The target is a PIN domain-containing protein from a Micrarchaeota archaeon, or possibly one domain of it.

Target sequence: MRKVLLDTNFLLVPYQFKVDIFTQVEELLEQAHAFIVPSGVIRELENLAKGKGKEGAAARFGIKLIRHHNPEKVESSGNVDDWILSYAKETGAIVATNDRKLRVKLKKNNVKVISLLSRSRVGVV

Starting nanobody (VHH): QVQLVESGGGLVQAGGSLRLSCAASGRISSNIDMGWFRQAPGKEREFVAAIDGMTGDTYYADSVKGRFTISRDNAKNTVYLQMNSLKPEDTAVYYCAADFVVFGDTVEASDVDYWGQGTQVTVSS

Predicted structure:
């Protein structure tokens, strides 16, 4: 079963852009897959969720999505982006992220990446 | 781009009932929370009730719990507030709210993206 790792900035998309990322990724990936969320991503969302304004609201919505969809949680350590790269290289997991710097590193290492392509759609980049 | 139209307000005697409606039009996700706030003269707008867009769970301010019931008709994009056992302290302008995030039984007015124009509820003794 192929794994899709959800990065913090990707989990903000549903609130920011009114996009159902879980449905769109499921439609995009014709094979069976499982979503995973690193513990570092959860901690980043929790910190953002303490803040006021749109980003804080987006983070709170992201946490509610995690509770609702109940993706597999994986313990991570250290810098989240570095950990994500190492994990994806070792496991072949797809990474869902909008971080341009991380995306460049992932693509250089032949990791499949899903990102927001427009205000309403996600896709493989 | 979302419009919210409240109706159902009015003058009612203490102990009476009113039903508020809020019809939403425009581009609104069914996964986004909707609800009601109210504002009495000289006071800040306060949370009354909300319905979670993802789960359908309902949330109420302590002051209305057991007396008010929120519900939603997804086919019509309409949310309702049934107000029973009304008290003079319920007198306020009631505002429909959409596109906010219920988190930990609290809702911040600053998180609300869309407001209705408000409907006056006056409860006489």
């Amino acid at each position: 079963m192929r794994k899709v790792l959800l990065d913090t900035n990707f989990l903000l998309v549903p609130y920011q852009f009114k996009v159902d990322i879980f449905t769109q990724v499921e439609e995009l990936l014709e094979q069976a897959h499982a979503f995973i969320v690193p513990s570092g991503v959860i901690r980043e969302l929790e910190n953002l969720a303490k803040g006021k304004g749109k980003e804080g609201a987006a983070a709170r919505f992201g946490i509610k999505l995690i509770r609702h969809h109940n993706p597999e949680k994986v313990e991570s350590s250290g810098n989240v982006d570095d950990w994500i790269l190492s994990y994806a290289k070792e496991t072949g997991a797809i990474v869902a992220t909008n971080d341009r710097k991380l995306r460049v590193k992932l693509k250089k290492n032949n990791v499949k990446v899903i990102s927001l392509l427009s205000r309403s759609r996600v896709g493989v980049v | 781009q979302v419009q919210l139209v409240e109706s159902g307000g009015g003058l009612v005697q203490a102990g009476g009932s009113l039903r508020l409606s809020c019809a939403a039009s425009g581009r609104i996700s069914s996964n986004i929370d909707m609800g009601w706030f109210r504002q009495a003269p000289g006071k800040e707008r306060e949370f009354v009730a909300a319905i979670d867009g993802m789960t359908g769970d309902t949330y109420y301010a302590d002051s209305v719990k057991g007396r008010f019931t929120i519900s939603r008709d997804n086919a019509k994009n309409t949310v309702y507030l049934q107000m029973n056992s009304l008290k003079p302290e319920d007198t306020a302008v009631y505002y429909c709210a959409a596109d906010f995030v219920v988190f930990g039984d609290t809702v911040e007015a600053s998180d609300v993206d869309y407001w209705g124009q408000g409907t006056q509820v006056t409860v006489s003794s």

The site spans helical residues, including Y15, A57, R60, F61, K64 and L65, and loop residues, including K18, K52 and G53. Numbering is sequential along each chain, not by an antibody scheme. All structures and binding effects here are model predictions, and experiments might disagree. Each step makes substitutions in the baseline, the best nanobody so far.

Step 1. The starting nanobody has no reliable placement, so its CDR3 residue D99 has no assignable contacts. What does D99->E do?

Prediction: It boosts binding and becomes the baseline. E99 hydrogen-bonds to target Y15 through a backbone contact, and lies against K18, forming a salt bridge. The extra methylene probably helps the carboxylate reach that lysine.

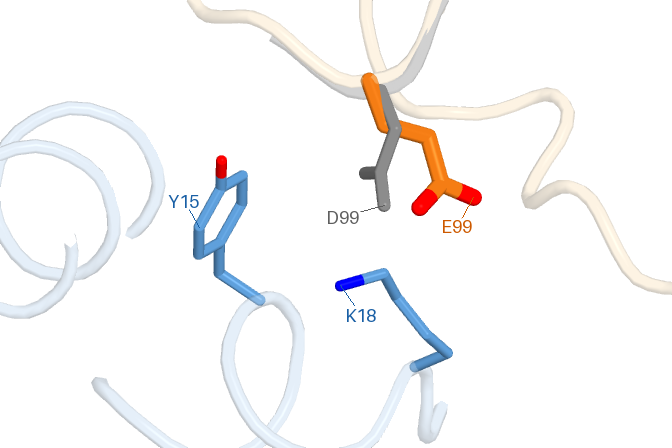
D99->E near target Y15 and K18, with the old side chain gray, the new one orange and target residues blue. The close-ups each come from a single predicted structure, whose polar contacts are dashed; the text counts only contacts that most of the models share.

Step 2. Binder I32 rests against target Y15, K18 and F61, binder M54 against F61, K64, L65 and H68, and binder V102 makes a backbone hydrogen bond with K64. How does I32->S/M54->Q/V102->W fare?

Prediction: It greatly underperforms in silico, with no dependable pose. Losing nonpolar contact around target F61 or accommodating a bulky tryptophan could be responsible.

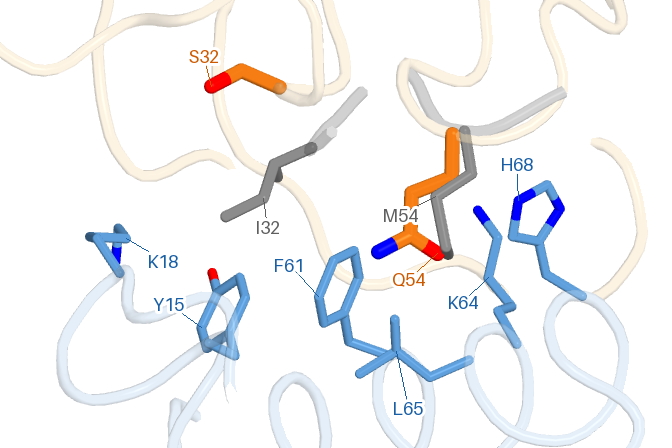
M54->Q/I32->S overlaid on the baseline pose, near target Y15, F61 and L65.

Step 3. In CDR3, F103 lies against target R60, I63 and K64. What follows from F103->M?

Prediction: Computed binding falls sharply and the placement becomes uncertain. Methionine is also hydrophobic, but its flexible, unbranched chain may fit this surface poorly.

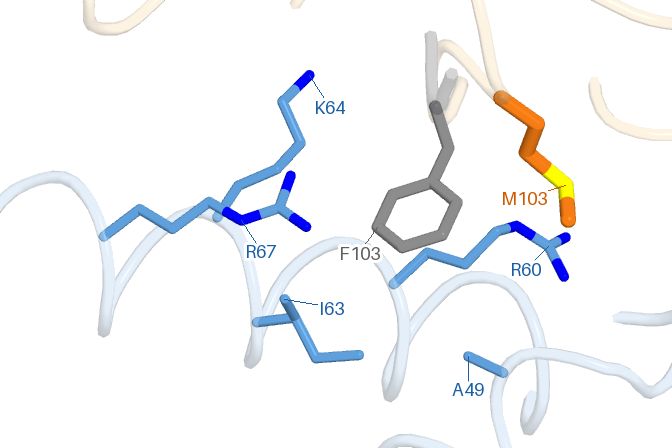
F103->M overlaid on the baseline pose, near target R60, I63 and K64.

Step 4. Binder S29, N31 and V112 only graze target K18, F61 and K54, respectively. What is the effect of S29->D/N31->S/V112->E?

Prediction: The variant does far worse in silico and has no settled pose. Such light contacts do not explain the loss, but adding acids near lysines is evidently not enough.

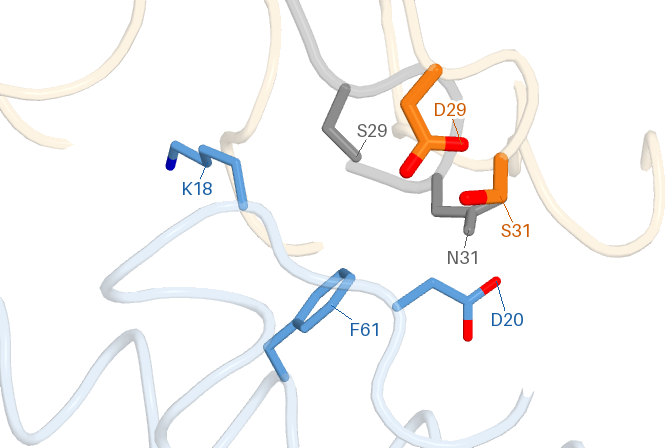
N31->S/S29->D near target K18, D20 and F61.

Step 5. In CDR2, M54 covers target F61, K64, L65 and H68. What happens with M54->S alone?

Prediction: Binding is predicted to diminish greatly, leaving no reliable complex. Serine is probably too small and polar to cover this largely nonpolar patch.

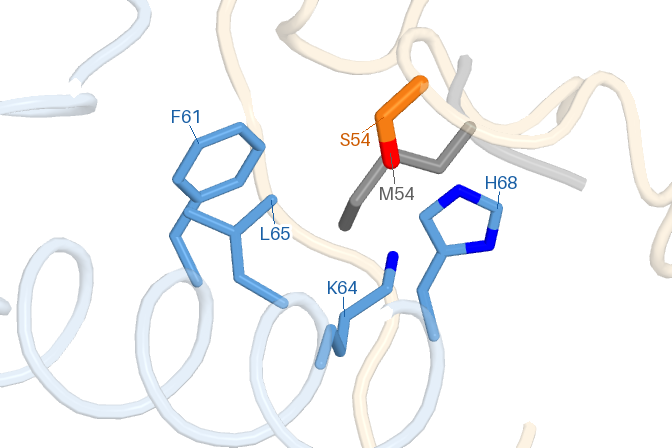
M54->S near target F61, K64, L65 and H68.

Step 6. Binder E99 pairs with target K18 and bonds to Y15, while binder V101 nestles among Y15, A57, R60, F61 and K64. How does E99->K/V101->I compare?

Prediction: It falls far below the baseline, without a trustworthy pose. Lysine may repel target K18, and isoleucine may crowd its neighbours, but the effects cannot be separated.

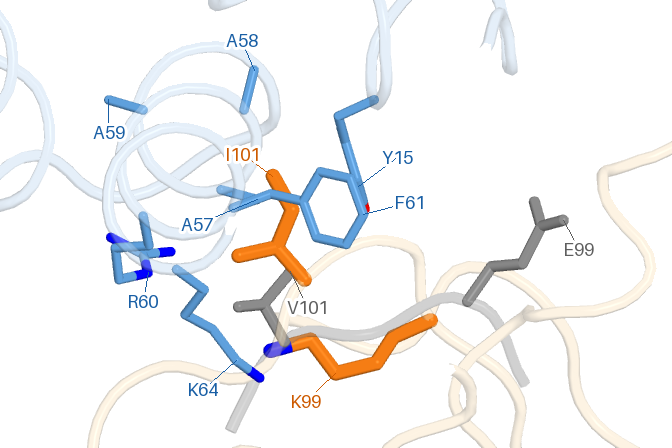
V101->I/E99->K overlaid on the baseline pose, near target Y15, A57, R60 and F61.

Step 7. Binder F103 touches target R60, I63 and K64, while binder E108 has no lasting contact. What does F103->L/E108->D do?

Prediction: The pair outperforms in silico and is carried forward. L103 keeps the same partners, and D108 meets target K52. Binder D52 now rests on K64, while binder T106 touches R60 and V101 gains a backbone hydrogen bond with it. CDR3 may sit more snugly, through either substitution or both.

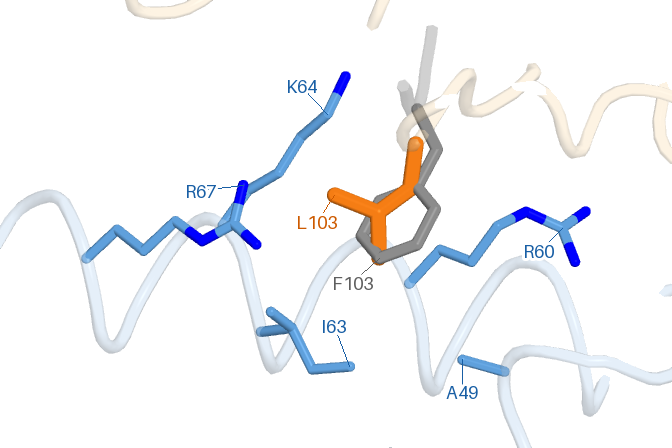
F103->L near target R60, I63 and K64.

Step 8. Binder L103 now occupies the surface formed by target R60, I63 and K64. What comes of L103->A?

Prediction: Modelled binding drops steeply, and no pose is dependable. A methyl group likely leaves too much uncovered. Taken with the methionine result, this suggests that both size and shape matter here.

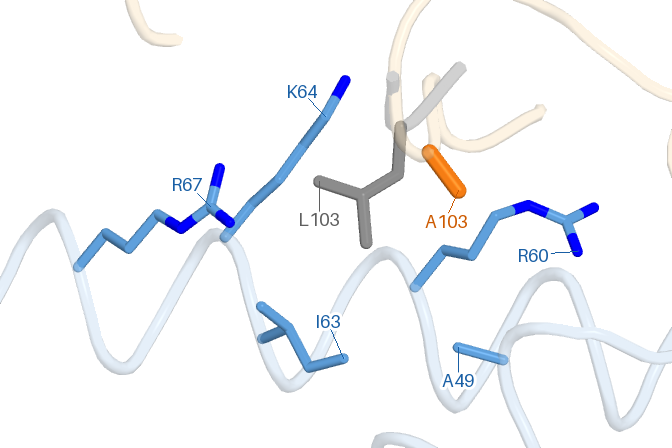
L103->A overlaid on the baseline pose, near target R60, I63 and K64.

Step 9. Binder Y59 brushes target K64. Binder D111 forms a salt bridge with R60, touches A57, and makes backbone-mediated hydrogen bonds with Y15 and G53. How does Y59->I/D111->H fare?

Prediction: It underperforms by a wide margin in silico, with placement unresolved. Losing the well-connected aspartate is the likelier cause, though it is not tested alone.

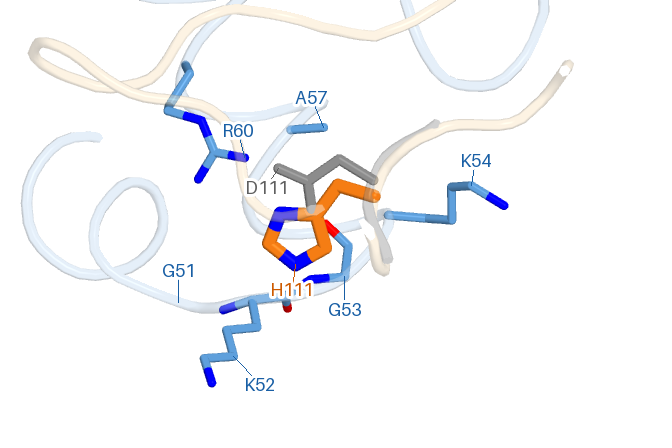
D111->H overlaid on the baseline pose, near target G53, A57 and R60.

Step 10. Binder L103, T106 and D111 all contact target R60, the last through a salt bridge. What about L103->Y/T106->Q/D111->W?

Prediction: Binding is expected to diminish severely, and no convincing pose emerges. Larger side chains may crowd the arginine, which also loses its acidic partner.

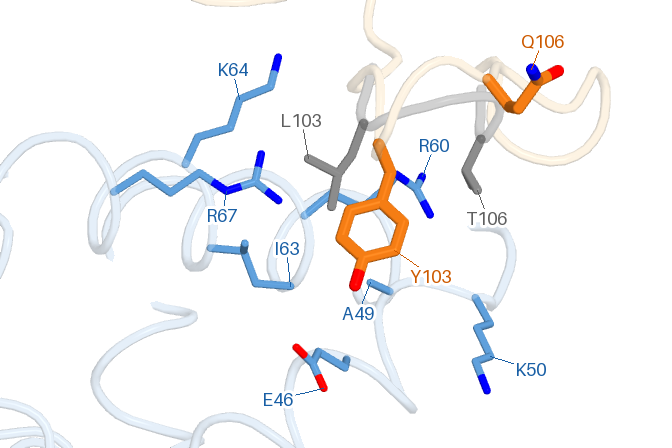
L103->Y/T106->Q near target R60, I63 and K64.

Step 11. Binder I32 contacts target Y15, K18 and F61, binder F100 skims Y15, and binder D113 forms salt bridges with K18 and K54. What results from I32->V/F100->Y/D113->E?

Prediction: The design does much worse in silico and lacks a stable placement. Each substitution is conservative, and the contacts do not reveal which one matters.

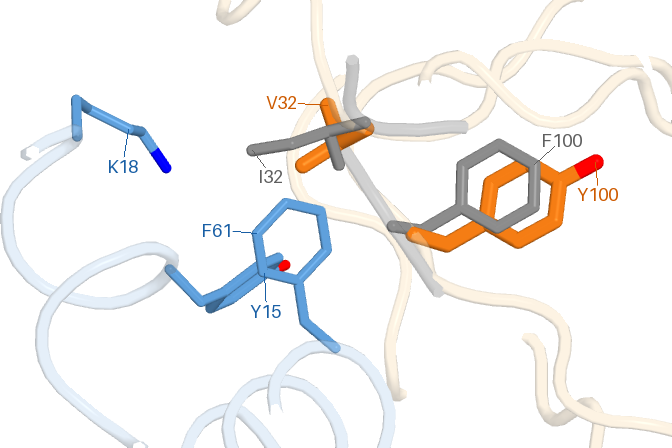
I32->V/F100->Y near target Y15, K18 and F61.

Step 12. Binder V101 sits among target Y15, A57, R60, F61 and K64, with a backbone hydrogen bond to R60. What does V101->A do?

Prediction: It is predicted to boost binding and becomes the baseline. A101 keeps the hydrogen bond and touches A57, R60 and F61, but not Y15 or K64. Binder D52 and L103 also stop resting on K64. Contacts alone do not explain the gain, though a smaller side chain may relieve crowding.

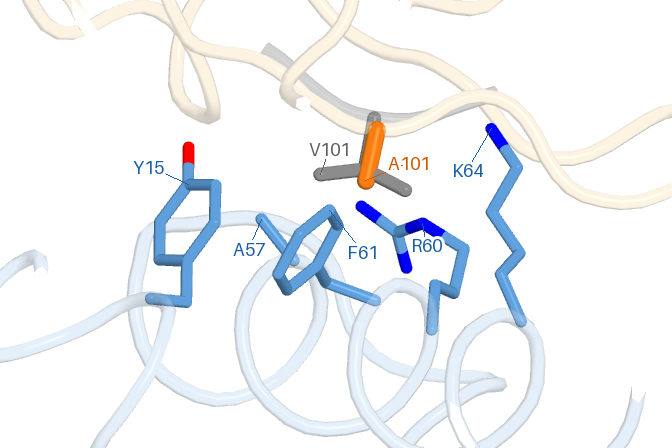
V101->A near target Y15, A57, R60, F61 and K64.

Step 13. Binder S29 grazes target K18, binder M54 covers F61, K64, L65 and H68, and binder A101 adjoins A57, R60 and F61. How does S29->F/M54->F/A101->V compare?

Prediction: It underperforms in silico and is set aside. F29 spreads over target P14, K18, V19, D20 and F61, F54 keeps methionine's partners, and V101 regains Y15 and K64. Binder S110 loses its hydrogen bond to the backbone of target G53. The returning valine is a plausible cause, given step 12.

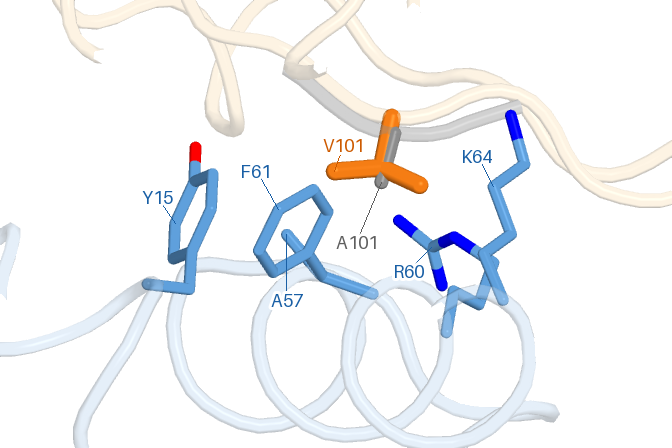
A101->V near target Y15, A57, R60, F61 and K64.

Step 14. Binder M54 lies on the patch around target L65, binder Y59 brushes K64, and binder D111 links Y15, G53, A57 and R60. What follows from M54->L/Y59->S/D111->N?

Prediction: Computed binding diminishes greatly, with no credible pose. Asparagine resembles aspartate but cannot form the salt bridge to target R60. The other substitutions may also contribute.

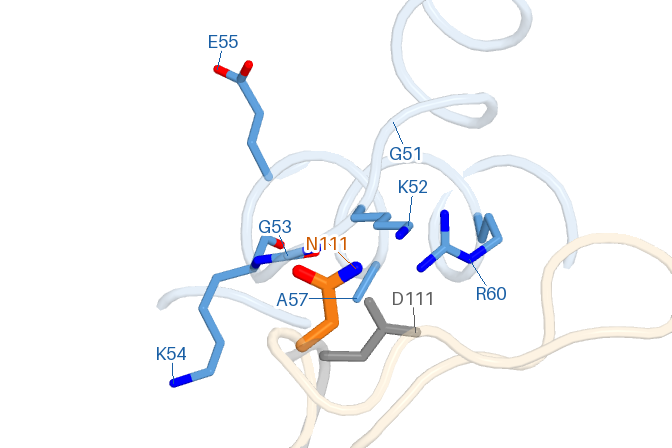
D111->N overlaid on the baseline pose, near target G53, A57 and R60.

Step 15. Binder S29 lightly touches target K18, binder I32 meets Y15, K18 and F61, and binder M54 covers F61, K64, L65 and H68. What is the effect of S29->F/I32->T/M54->F?

Prediction: This combination outperforms in silico and is kept. F29 lies across target P14, K18, V19 and F61, T32 retains Y15 and F61, and F54 covers the same patch as methionine. Binder N31 settles against F61, while binder A101 loses A57. The rings plausibly bury more nonpolar surface around F61. Both also appear in step 13, so their value may depend on alanine at 101, threonine at 32, or both.

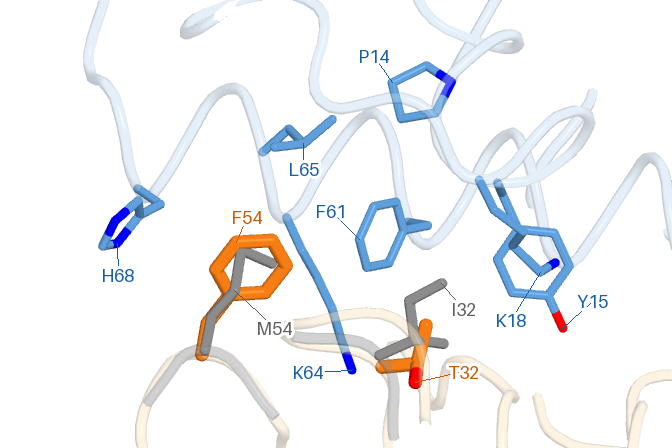
M54->F/I32->T near target Y15, K18, F61 and L65.

Step 16. In CDR3, T106 leans on target R60. What does T106->N do?

Prediction: Binding is predicted to diminish sharply, and the pose becomes unreliable. Threonine's compact, branched shape may suit the arginine or support the loop in a way that an amide side chain cannot.

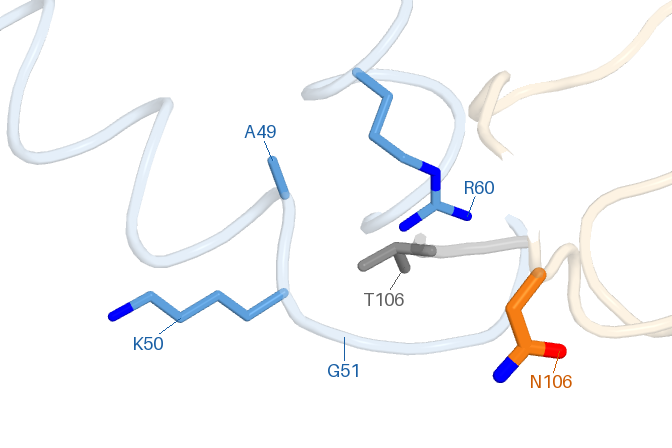
T106->N overlaid on the baseline pose, near target K50, G51 and R60.

The best design overall comes from step 15 and carries S29->F/I32->T/M54->F/D99->E/V101->A/F103->L/E108->D. It far outperforms the start in silico and has a confidently modelled interface.

Final sequence: QVQLVESGGGLVQAGGSLRLSCAASGRIFSNTDMGWFRQAPGKEREFVAAIDGFTGDTYYADSVKGRFTISRDNAKNTVYLQMNSLKPEDTAVYYCAAEFAVLGDTVDASDVDYWGQGTQVTVSS

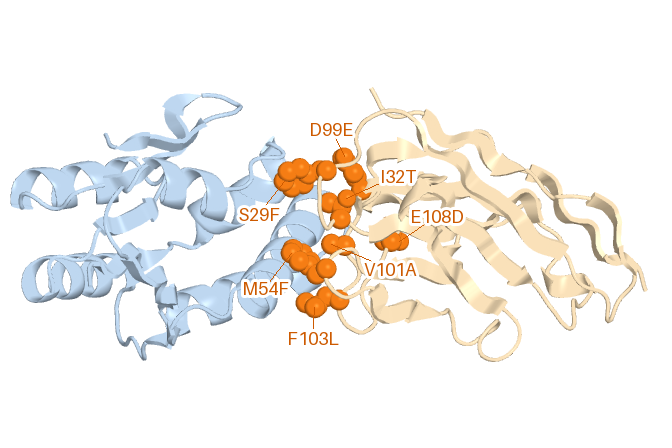
The final complex, with the target pale blue, the binder pale orange and side chains that differ from the start as orange spheres.

Against this target, the predictions favor nonpolar cover around F61 and acidic partners for the surrounding basic residues. Binder F29, N31, T32 and F54 gather around target F61, with the rings extending toward V19 and L65. Binder E99 pairs with target K18, D111 with R60, D113 with K18 and K54, and D33 and D52 with K64. Hydrogen bonds involving the backbone further tie CDR3 to target Y15, G53, R60 and K64.

Within CDR3, the predictions favor glutamate over aspartate at 99, a small alanine at 101, leucine or phenylalanine at 103, and threonine at 106. They argue against serine at 54, methionine or alanine at 103, and asparagine at 106. Reversing the charge at 99 or replacing D111 also looks risky, although that evidence comes only from combined substitutions.